An arginine, long and positively charged, stands out among the small and nonpolar residues of one strand in the target, an NAD(P)-dependent oxidoreductase from Poribacteria bacterium.

Target sequence: MRILVTGAAGQVGSTVARGLRKRHQVRGHDRIPMPELDDTIVSDLNDFDAVLEATRGMDGVAHIGGLPGDDEWEPIHQSNIVGTYNVFEACRRNGVKRVAFASHVGVLSQYPRGITLTVDIVSTPVRFYTISKVFGESIAYSYAREHDMGCVCVRIGSFNLARDQPPNTLSI

Starting minibinder: MDDKFIIVEVNATEKDGKIYVTVTRPDDEFVKVILFIIKDMFDDYEVEETKDDDTFTLEFTKN

Here is the predicted structure of the unmutated complex.
């Protein structure tokens, strides 16, 4: 398959791209260069024309790109909200059939102890970052229902490489 | 709703010196890619796989 990975210069995205390259053709997208990849587009996610070009000819997209943690409203809005809309809309226009979206387990973080948590329980996003992930899950749902797009939302928890975190913690 | 939109949780926990990764919907093509990536990240570990209904568990043990 031909797969676009957004955020391919980041910790999670570079790992995803490296794994996918074993069996697939990988295009990388990020706002900084990706020297490990041969096929790259360097732009911001809020540049729709660049995202449209990045998704052209792709069989699937792994949307990992965006700010990886909480921040002020405007950076979150432009990167994680506008950028995520741009990815899904570009995929629709280019006929991309499969999209994976990197969400976060923190969308359920405010439930009291003792509540059974399921994947379909009502979300509790408090911070702008988590709000942007609920937006991304909602956009993915909309495109799956309205545009024949196969969407997988991956709620990523403690998935940390041992470089900067304790060995018993994984963070993505 | 069934095969067009999927939510998957990827959580890692440590217990008794072993790392457990659980994933739902293991038969989905993108979930298979996620599983492949996780196994590649732990390629220096011994891995044990358990499938139960809609859940796939990877147990990693460092030698």
């Amino acid at each position: 398959m031909r797969i676009l990975v957004t955020g391919a210069a980041g910790q999670v995205g570079s790992t995803v791209a490296r794994g996918l390259r074993k069996r697939h053709q990988v295009r990388g997208h990020d706002r900084i260069p990706m020297p490990e990849l041969d096929d790259t587009i360097v732009s911001d996610l809020n540049d729709f024309d660049a995202v449209l070009e990045a998704t052209r000819g792709m069989d699937g997209v792994a949307h990992i790109g965006g700010l990886p943690g909480d921040d002020e409203w405007e950076p979150i809005h432009q990167s994680n909200i506008v950028g995520t809309y741009n990815v899904f809309e570009a995929c629709r226009r280019n006929g991309v059939k499969r999209v994976a979206f990197a969400s976060h387990v923190g969308v359920l973080s405010q439930y009291p102890r003792g509540i059974t948590l399921t994947v379909d329980i009502v979300s509790t996003p408090v911070r702008f970052y988590t709000i942007s992930k609920v937006f991304g899950e909602s956009i993915a749902y909309s495109y799956a229902r309205e545009h024949d797009m196969g969407c997988v939302c991956v709620r990523i928890g403690s998935f940390n490489l041992a470089r900067d975190q304790p060995p018993n913690t994984l963070s993505i | 709703m069934d095969d067009k939109f999927i939510i998957v949780e990827v959580n890692a926990t440590e217990k008794d010196g072993k790392i457990y990764v659980t994933v739902t919907r293991p038969d989905d093509e993108f979930v298979k890619v996620i599983l492949f990536i996780i196994k590649d990240m732990f390629d220096d570990y011994e891995v044990e796989e358990t499938k139960d209904d809609d859940t796939f568990t990877l147990e990693f043990t460092k030698n």

All structures and binding changes here come from a computational model, and none is measured. Each mutant is built from, and compared with, the best design so far, called the template. Replacements are always in the binder.

What affinity change is expected with alanine in place of Val31 and tryptophan in place of Phe36, helix residues with no reliably modelled contacts? None to speak of. Neither version settles convincingly on the target, and the starting design remains the template.

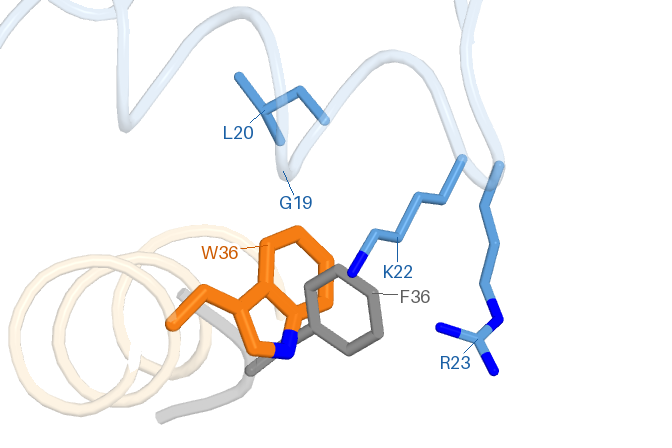
Tryptophan in place of Phe36 with target Gly19, Leu20, Lys22 and Arg23; old side chains are gray, new ones orange and target residues blue. Dashes in these pictures mark polar contacts in a single prediction; the description keeps to bonds found in a majority of the models.

Is the binder better with isoleucine in place of Phe5, phenylalanine in place of Val8 and tryptophan in place of Phe30, none of which has known partners yet? No, it is predicted to be poorer. Its placement is still uncertain, so contacts cannot say why.

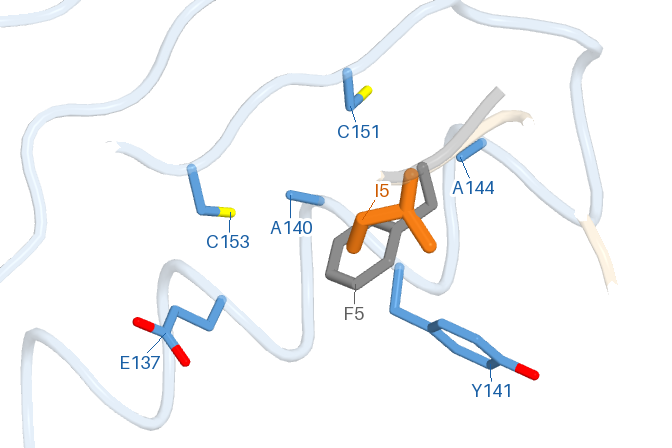
Isoleucine in place of Phe5, with target Ala140, Tyr141, Ala144 and Cys153.

Can asparagine in place of Lys4, alanine in place of Val8 and tyrosine in place of Glu9, again with no established contacts, be regarded as beneficial? Yes, binding is predicted to improve, and this mutant becomes the template. A definite interface appears. Asn4 hydrogen-bonds to target Asp148, and the backbones of Asn4 and Ala8 pair with the target strand at Cys151, Cys153 and Arg155. Tyr9 lies against target Leu108, Arg155 and Leu170 and hydrogen-bonds to the arginine. Strand pairing reinforced by an aromatic ring plausibly explains the gain, though the replacements share the credit.

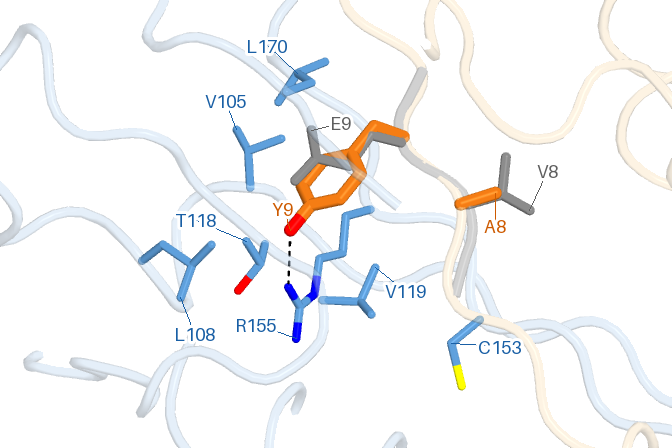
Tyrosine in place of Glu9 and alanine in place of Val8, with target Leu108, Cys153, Arg155 and Leu170.

Binder Phe36 and Asp40 meet target Lys22, by packing and a salt bridge respectively, while Asp54 touches target Ile172. What is expected with valine in place of Phe36, proline in place of Asp40 and glutamate in place of Asp54? A decrease in predicted affinity. The binder no longer docks reliably. Proline removes the charge and may distort the helix, but its effect is not isolated.

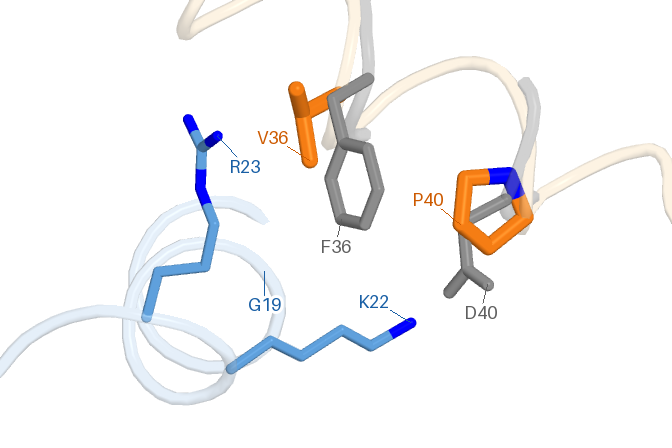
Valine in place of Phe36 and proline in place of Asp40, overlaid on the template's pose, with target Gly19, Lys22 and Arg23.

Binder Thr13 only grazes target Asn160, Asp164 and Gln165. Does glutamate in place of Thr13 make a better binder? No, the two are predicted to be on par. Glu13 finds no lasting partner, and the binder shifts, losing contacts that include Asp40's salt bridge. The template stays.

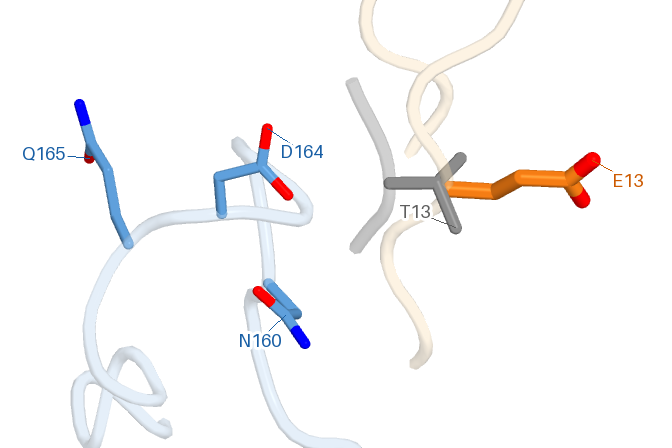
Glutamate in place of Thr13, with target Asn160, Asp164 and Gln165.

Is valine in place of Asn11, which rests on target Gly157, helpful for engagement? Yes, the model favors it, and it is carried forward. Val11 packs against target Ser158, Phe159 and Leu170, while binder Ala12 trades its contact with Phe159 for a backbone hydrogen bond to Gly157. Valine favors strands and suits nonpolar neighbors, which probably helps extend the pairing.

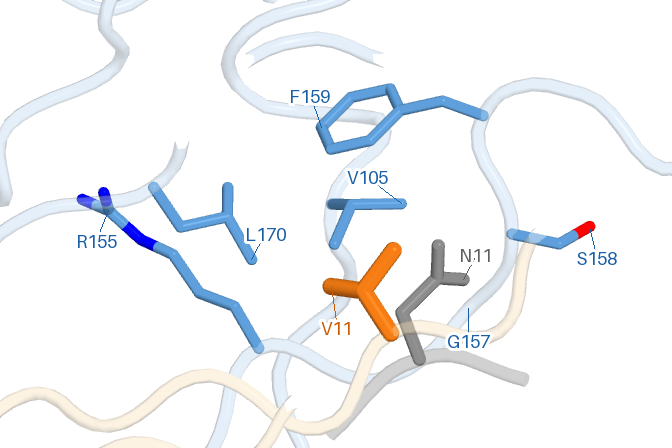
Valine in place of Asn11, with target Gly157, Ser158, Phe159 and Leu170.

In this template, Thr13 rests on target Pro167. What change is expected from glutamate in place of Thr13 now? Essentially none in predicted affinity, so threonine stays. Glutamate touches the same proline, and its charge apparently adds nothing.

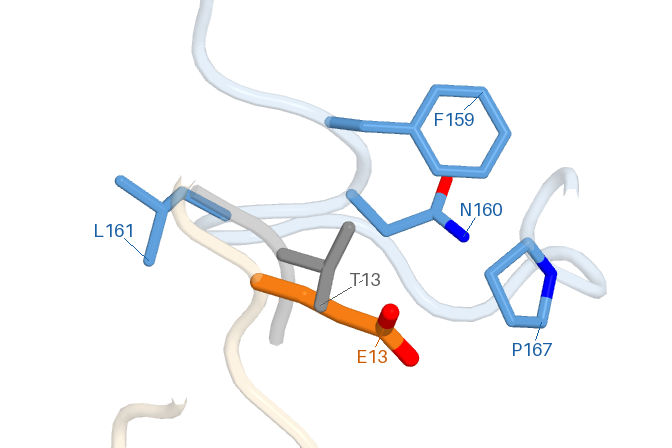
Glutamate in place of Thr13, with target Phe159, Asn160, Leu161 and Pro167.

Binder Phe5 packs against target Ala140, Tyr141, Ala144 and Cys153, Ala8 pairs with the target strand, and Asp54 touches target Ile172. Is the binder better with leucine in place of Phe5, glycine in place of Ala8 and lysine in place of Asp54? No, it is predicted to be far poorer, with no dependable docking. Leucine may underfill the ring's space and glycine may loosen the strand, though the lysine could also contribute.

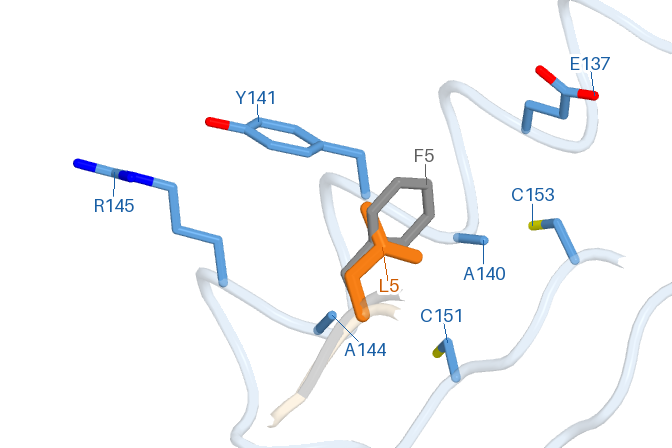
Leucine in place of Phe5, with target Ala140, Tyr141, Ala144 and Cys153.

Is isoleucine in place of Met41, a helix residue without a steady partner, beneficial? No, it is inconsequential in the prediction and is not kept. Ile41 reaches target Thr15, but that contact seems to be worth little.

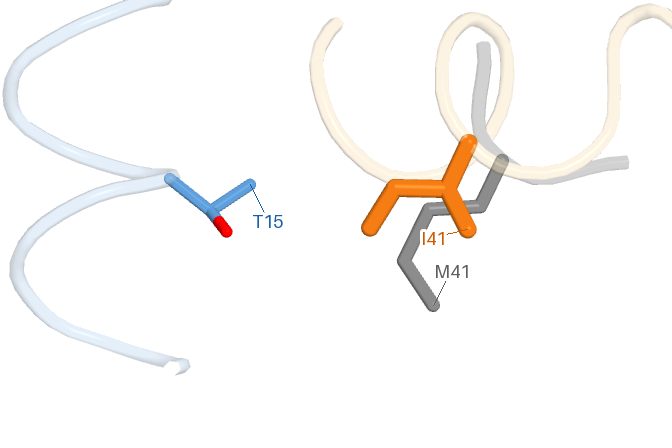
Isoleucine in place of Met41, with target Thr15.

Binder Asn4 hydrogen-bonds to target Asp148. Tyr9 packs among target Leu108, Val119, Arg155 and Leu170, hydrogen-bonding to Arg155 and the Thr118 backbone. What is expected with lysine in place of Asn4 and aspartate in place of Tyr9? A large decrease in predicted affinity. Lys4 forms a salt bridge with Asp148, but Asp9 hardly reaches Val119 and Arg155, and binder Val11 loses Leu170. A short acid likely cannot fill this largely nonpolar site, even beside an arginine.

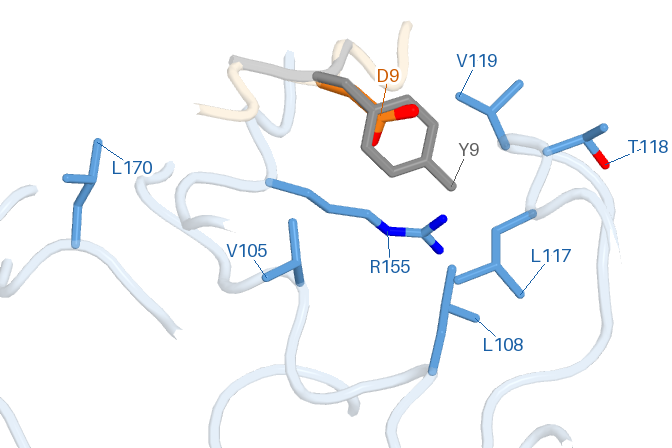
Aspartate in place of Tyr9, with target Leu108, Thr118, Val119, Arg155 and Leu170.

Binder Met1 has no steady partner, and Ala12 bonds through its backbone to target Gly157. Is the binder better with serine in place of Met1 and leucine in place of Ala12? Yes, it is predicted to be better, and both enter the template. Ser1 stays free and Leu12 keeps the same bond, so the contacts leave the gain unexplained.

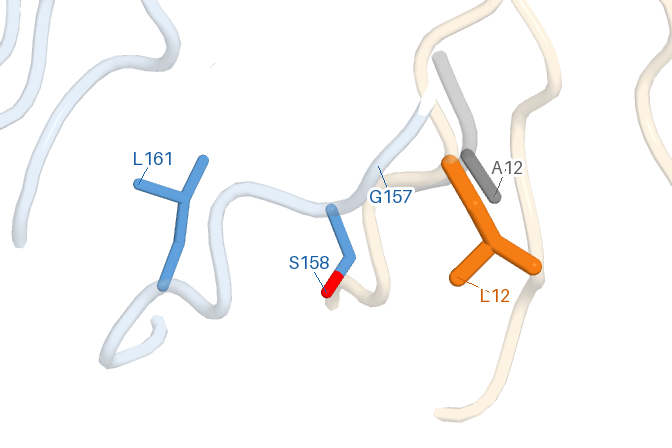
Leucine in place of Ala12, with target Gly157, Ser158 and Leu161.

Binder Asn4 now also touches target Met149, and Tyr9 keeps its partners around target Arg155. Are lysine in place of Asn4 and glutamate in place of Tyr9 beneficial? No, they are predicted to be detrimental. Lys4 again pairs with target Asp148, while Glu9 merely lies against Arg155, without tyrosine's hydrogen bonds or other packing. The missing ring is the likely cause, although both acid mutants also carry Lys4.

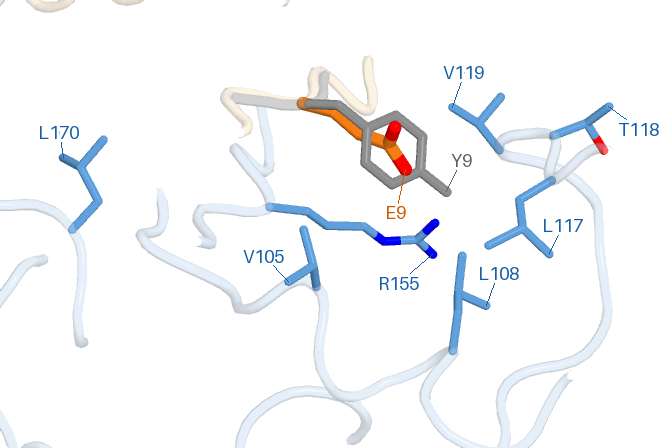
Glutamate in place of Tyr9, with target Leu108, Val119, Arg155 and Leu170.

On the binder's helix, Val33 touches target Leu20, and Ile37 touches target Thr15 and Val16. What is expected with glutamate in place of Val33 and leucine in place of Ile37? An increase in predicted affinity, making this the template. Glu33 keeps Leu20 and adds a salt bridge to target Arg23 and a hydrogen bond to His24. Leu37 retains isoleucine's partners, and binder Phe30 gains target Ile3, Arg98 and Val99. The polar bonds may help, as may two residues better suited to a helix.

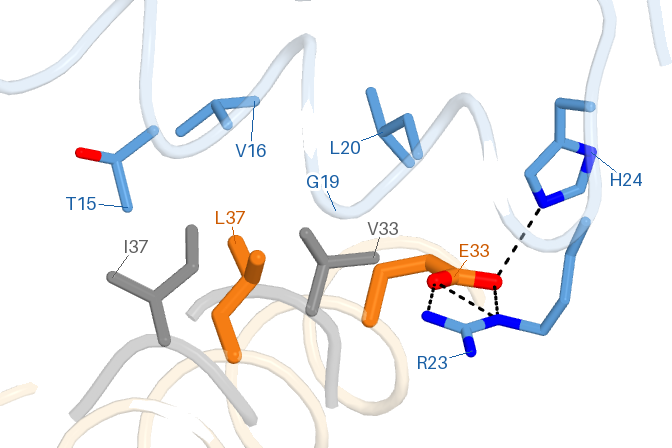
Glutamate in place of Val33 and leucine in place of Ile37, with target Thr15, Val16, Leu20, Arg23 and His24.

Binder Ile7 packs against target Val119 and Arg155, and Met41 brushes target Thr15. Is the binder better with leucine in place of Ile7 and isoleucine in place of Met41? No, it is predicted to be poorer. Leu7 adds target Cys153 and Ile41 rests on Thr15, but binder Phe30 loses target Ile3. Since Ile41 alone was neutral earlier, suspicion falls on leucine, which favors strands less than isoleucine does.

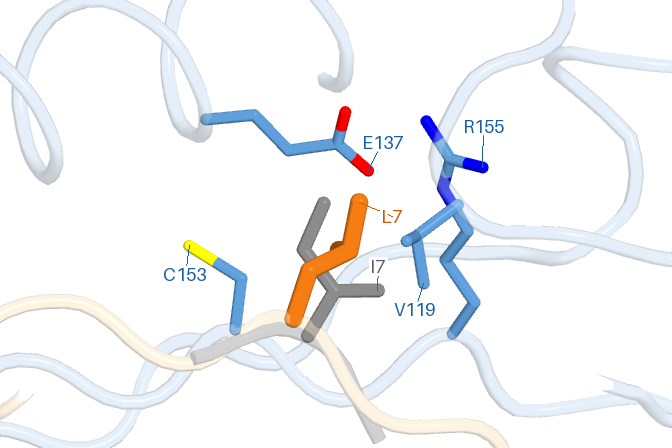
Leucine in place of Ile7, with target Val119, Glu137, Cys153 and Arg155.

Binder Ile7 and Tyr9 both lie against target Arg155, and Phe36 against target Arg23. Do leucine in place of Ile7, phenylalanine in place of Tyr9 and glutamine in place of Phe36 aid engagement? No, they are predicted to be strongly detrimental. Leu7 gains neighbors and Phe9 still packs, but without the hydroxyl the hydrogen bonds to target Thr118 and Arg155 vanish. Gln36 has no steady partner, and binder Phe30 changes neighbors. Any of these changes may contribute.

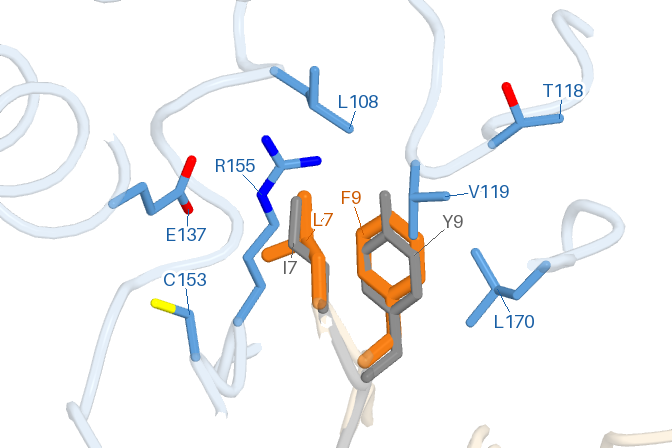
Phenylalanine in place of Tyr9 and leucine in place of Ile7, with target Thr118, Val119, Arg155 and Leu170.

What is expected with lysine in place of Pro26, a loop residue with no steady target contact? A large drop in predicted affinity. Lys26 has no partner either, yet the binder shifts, and its Asp28 and Phe30 lose target Val152. Proline's rigidity probably shapes the loop leading into the helix.

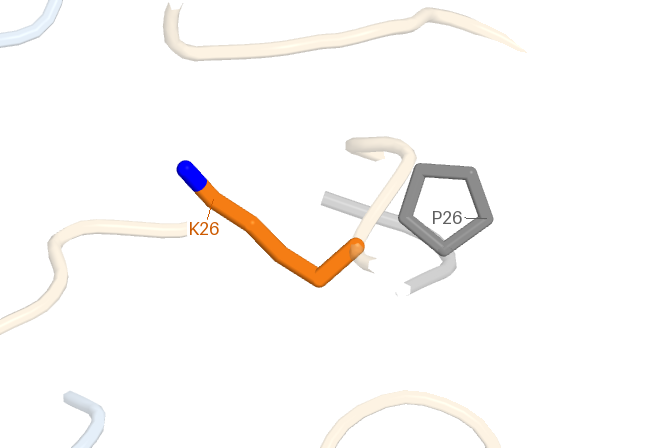
Lysine in place of Pro26, with no target residue close enough to draw.

Binder Thr13 now skims target Phe159, and Pro26 has no steady partner. Is the binder better with glutamate in place of Thr13 and lysine in place of Pro26? No, it is predicted to be far poorer. Glu13 only grazes target Phe159 and Leu161, Lys26 stays free, and binder Tyr9 and Val11 lose target Leu170. The single mutants point to the missing proline.

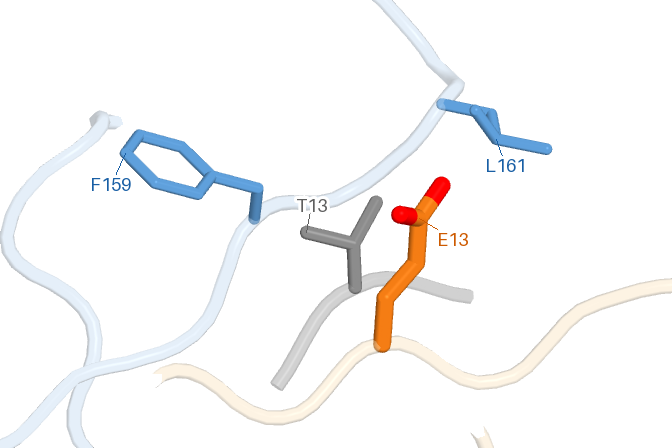
Glutamate in place of Thr13, with target Phe159 and Leu161.

The best design overall is the template carrying Ser1, Asn4, Ala8, Tyr9, Val11, Leu12, Glu33 and Leu37. It is predicted to bind far better than the start, through a confidently modelled interface.

Final sequence: SDDNFIIAYVVLTEKDGKIYVTVTRPDDEFVKEILFLIKDMFDDYEVEETKDDDTFTLEFTKN

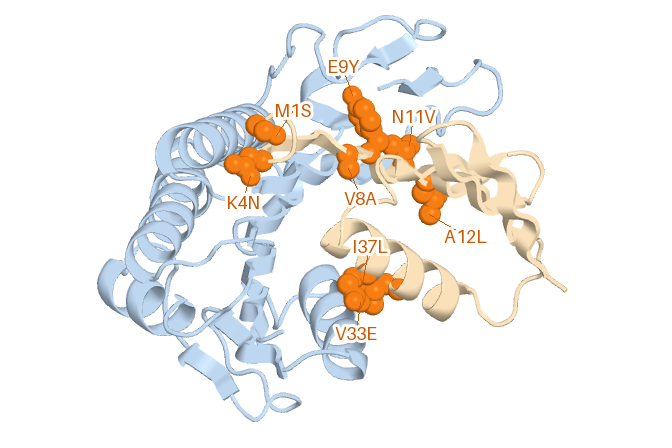
The final complex, with the target pale blue, the binder pale orange and side chains that differ from the start as orange spheres.

The predictions favor a binder whose residues 4 to 12 pair with the target backbone from Cys151 to Gly157. Along this stretch, the favored design has phenylalanine at 5 against target Tyr141, isoleucine at 7, tyrosine at 9 to pack and hydrogen-bond at target Arg155, and valine at 11 against target Phe159 and Leu170. Its helix offers nonpolar Phe30, Ile34 and Leu37, while acids at binder positions 28, 33 and 40 meet target Arg98, Arg23 and Lys22.

The predictions argue against replacing binder Pro26 with lysine and, less cleanly because the replacements came in groups, against acids or phenylalanine at 9, leucine at 5 or 7, glycine at 8 and proline at 40. Glutamate at 13 and isoleucine at 41 offer no predicted gain.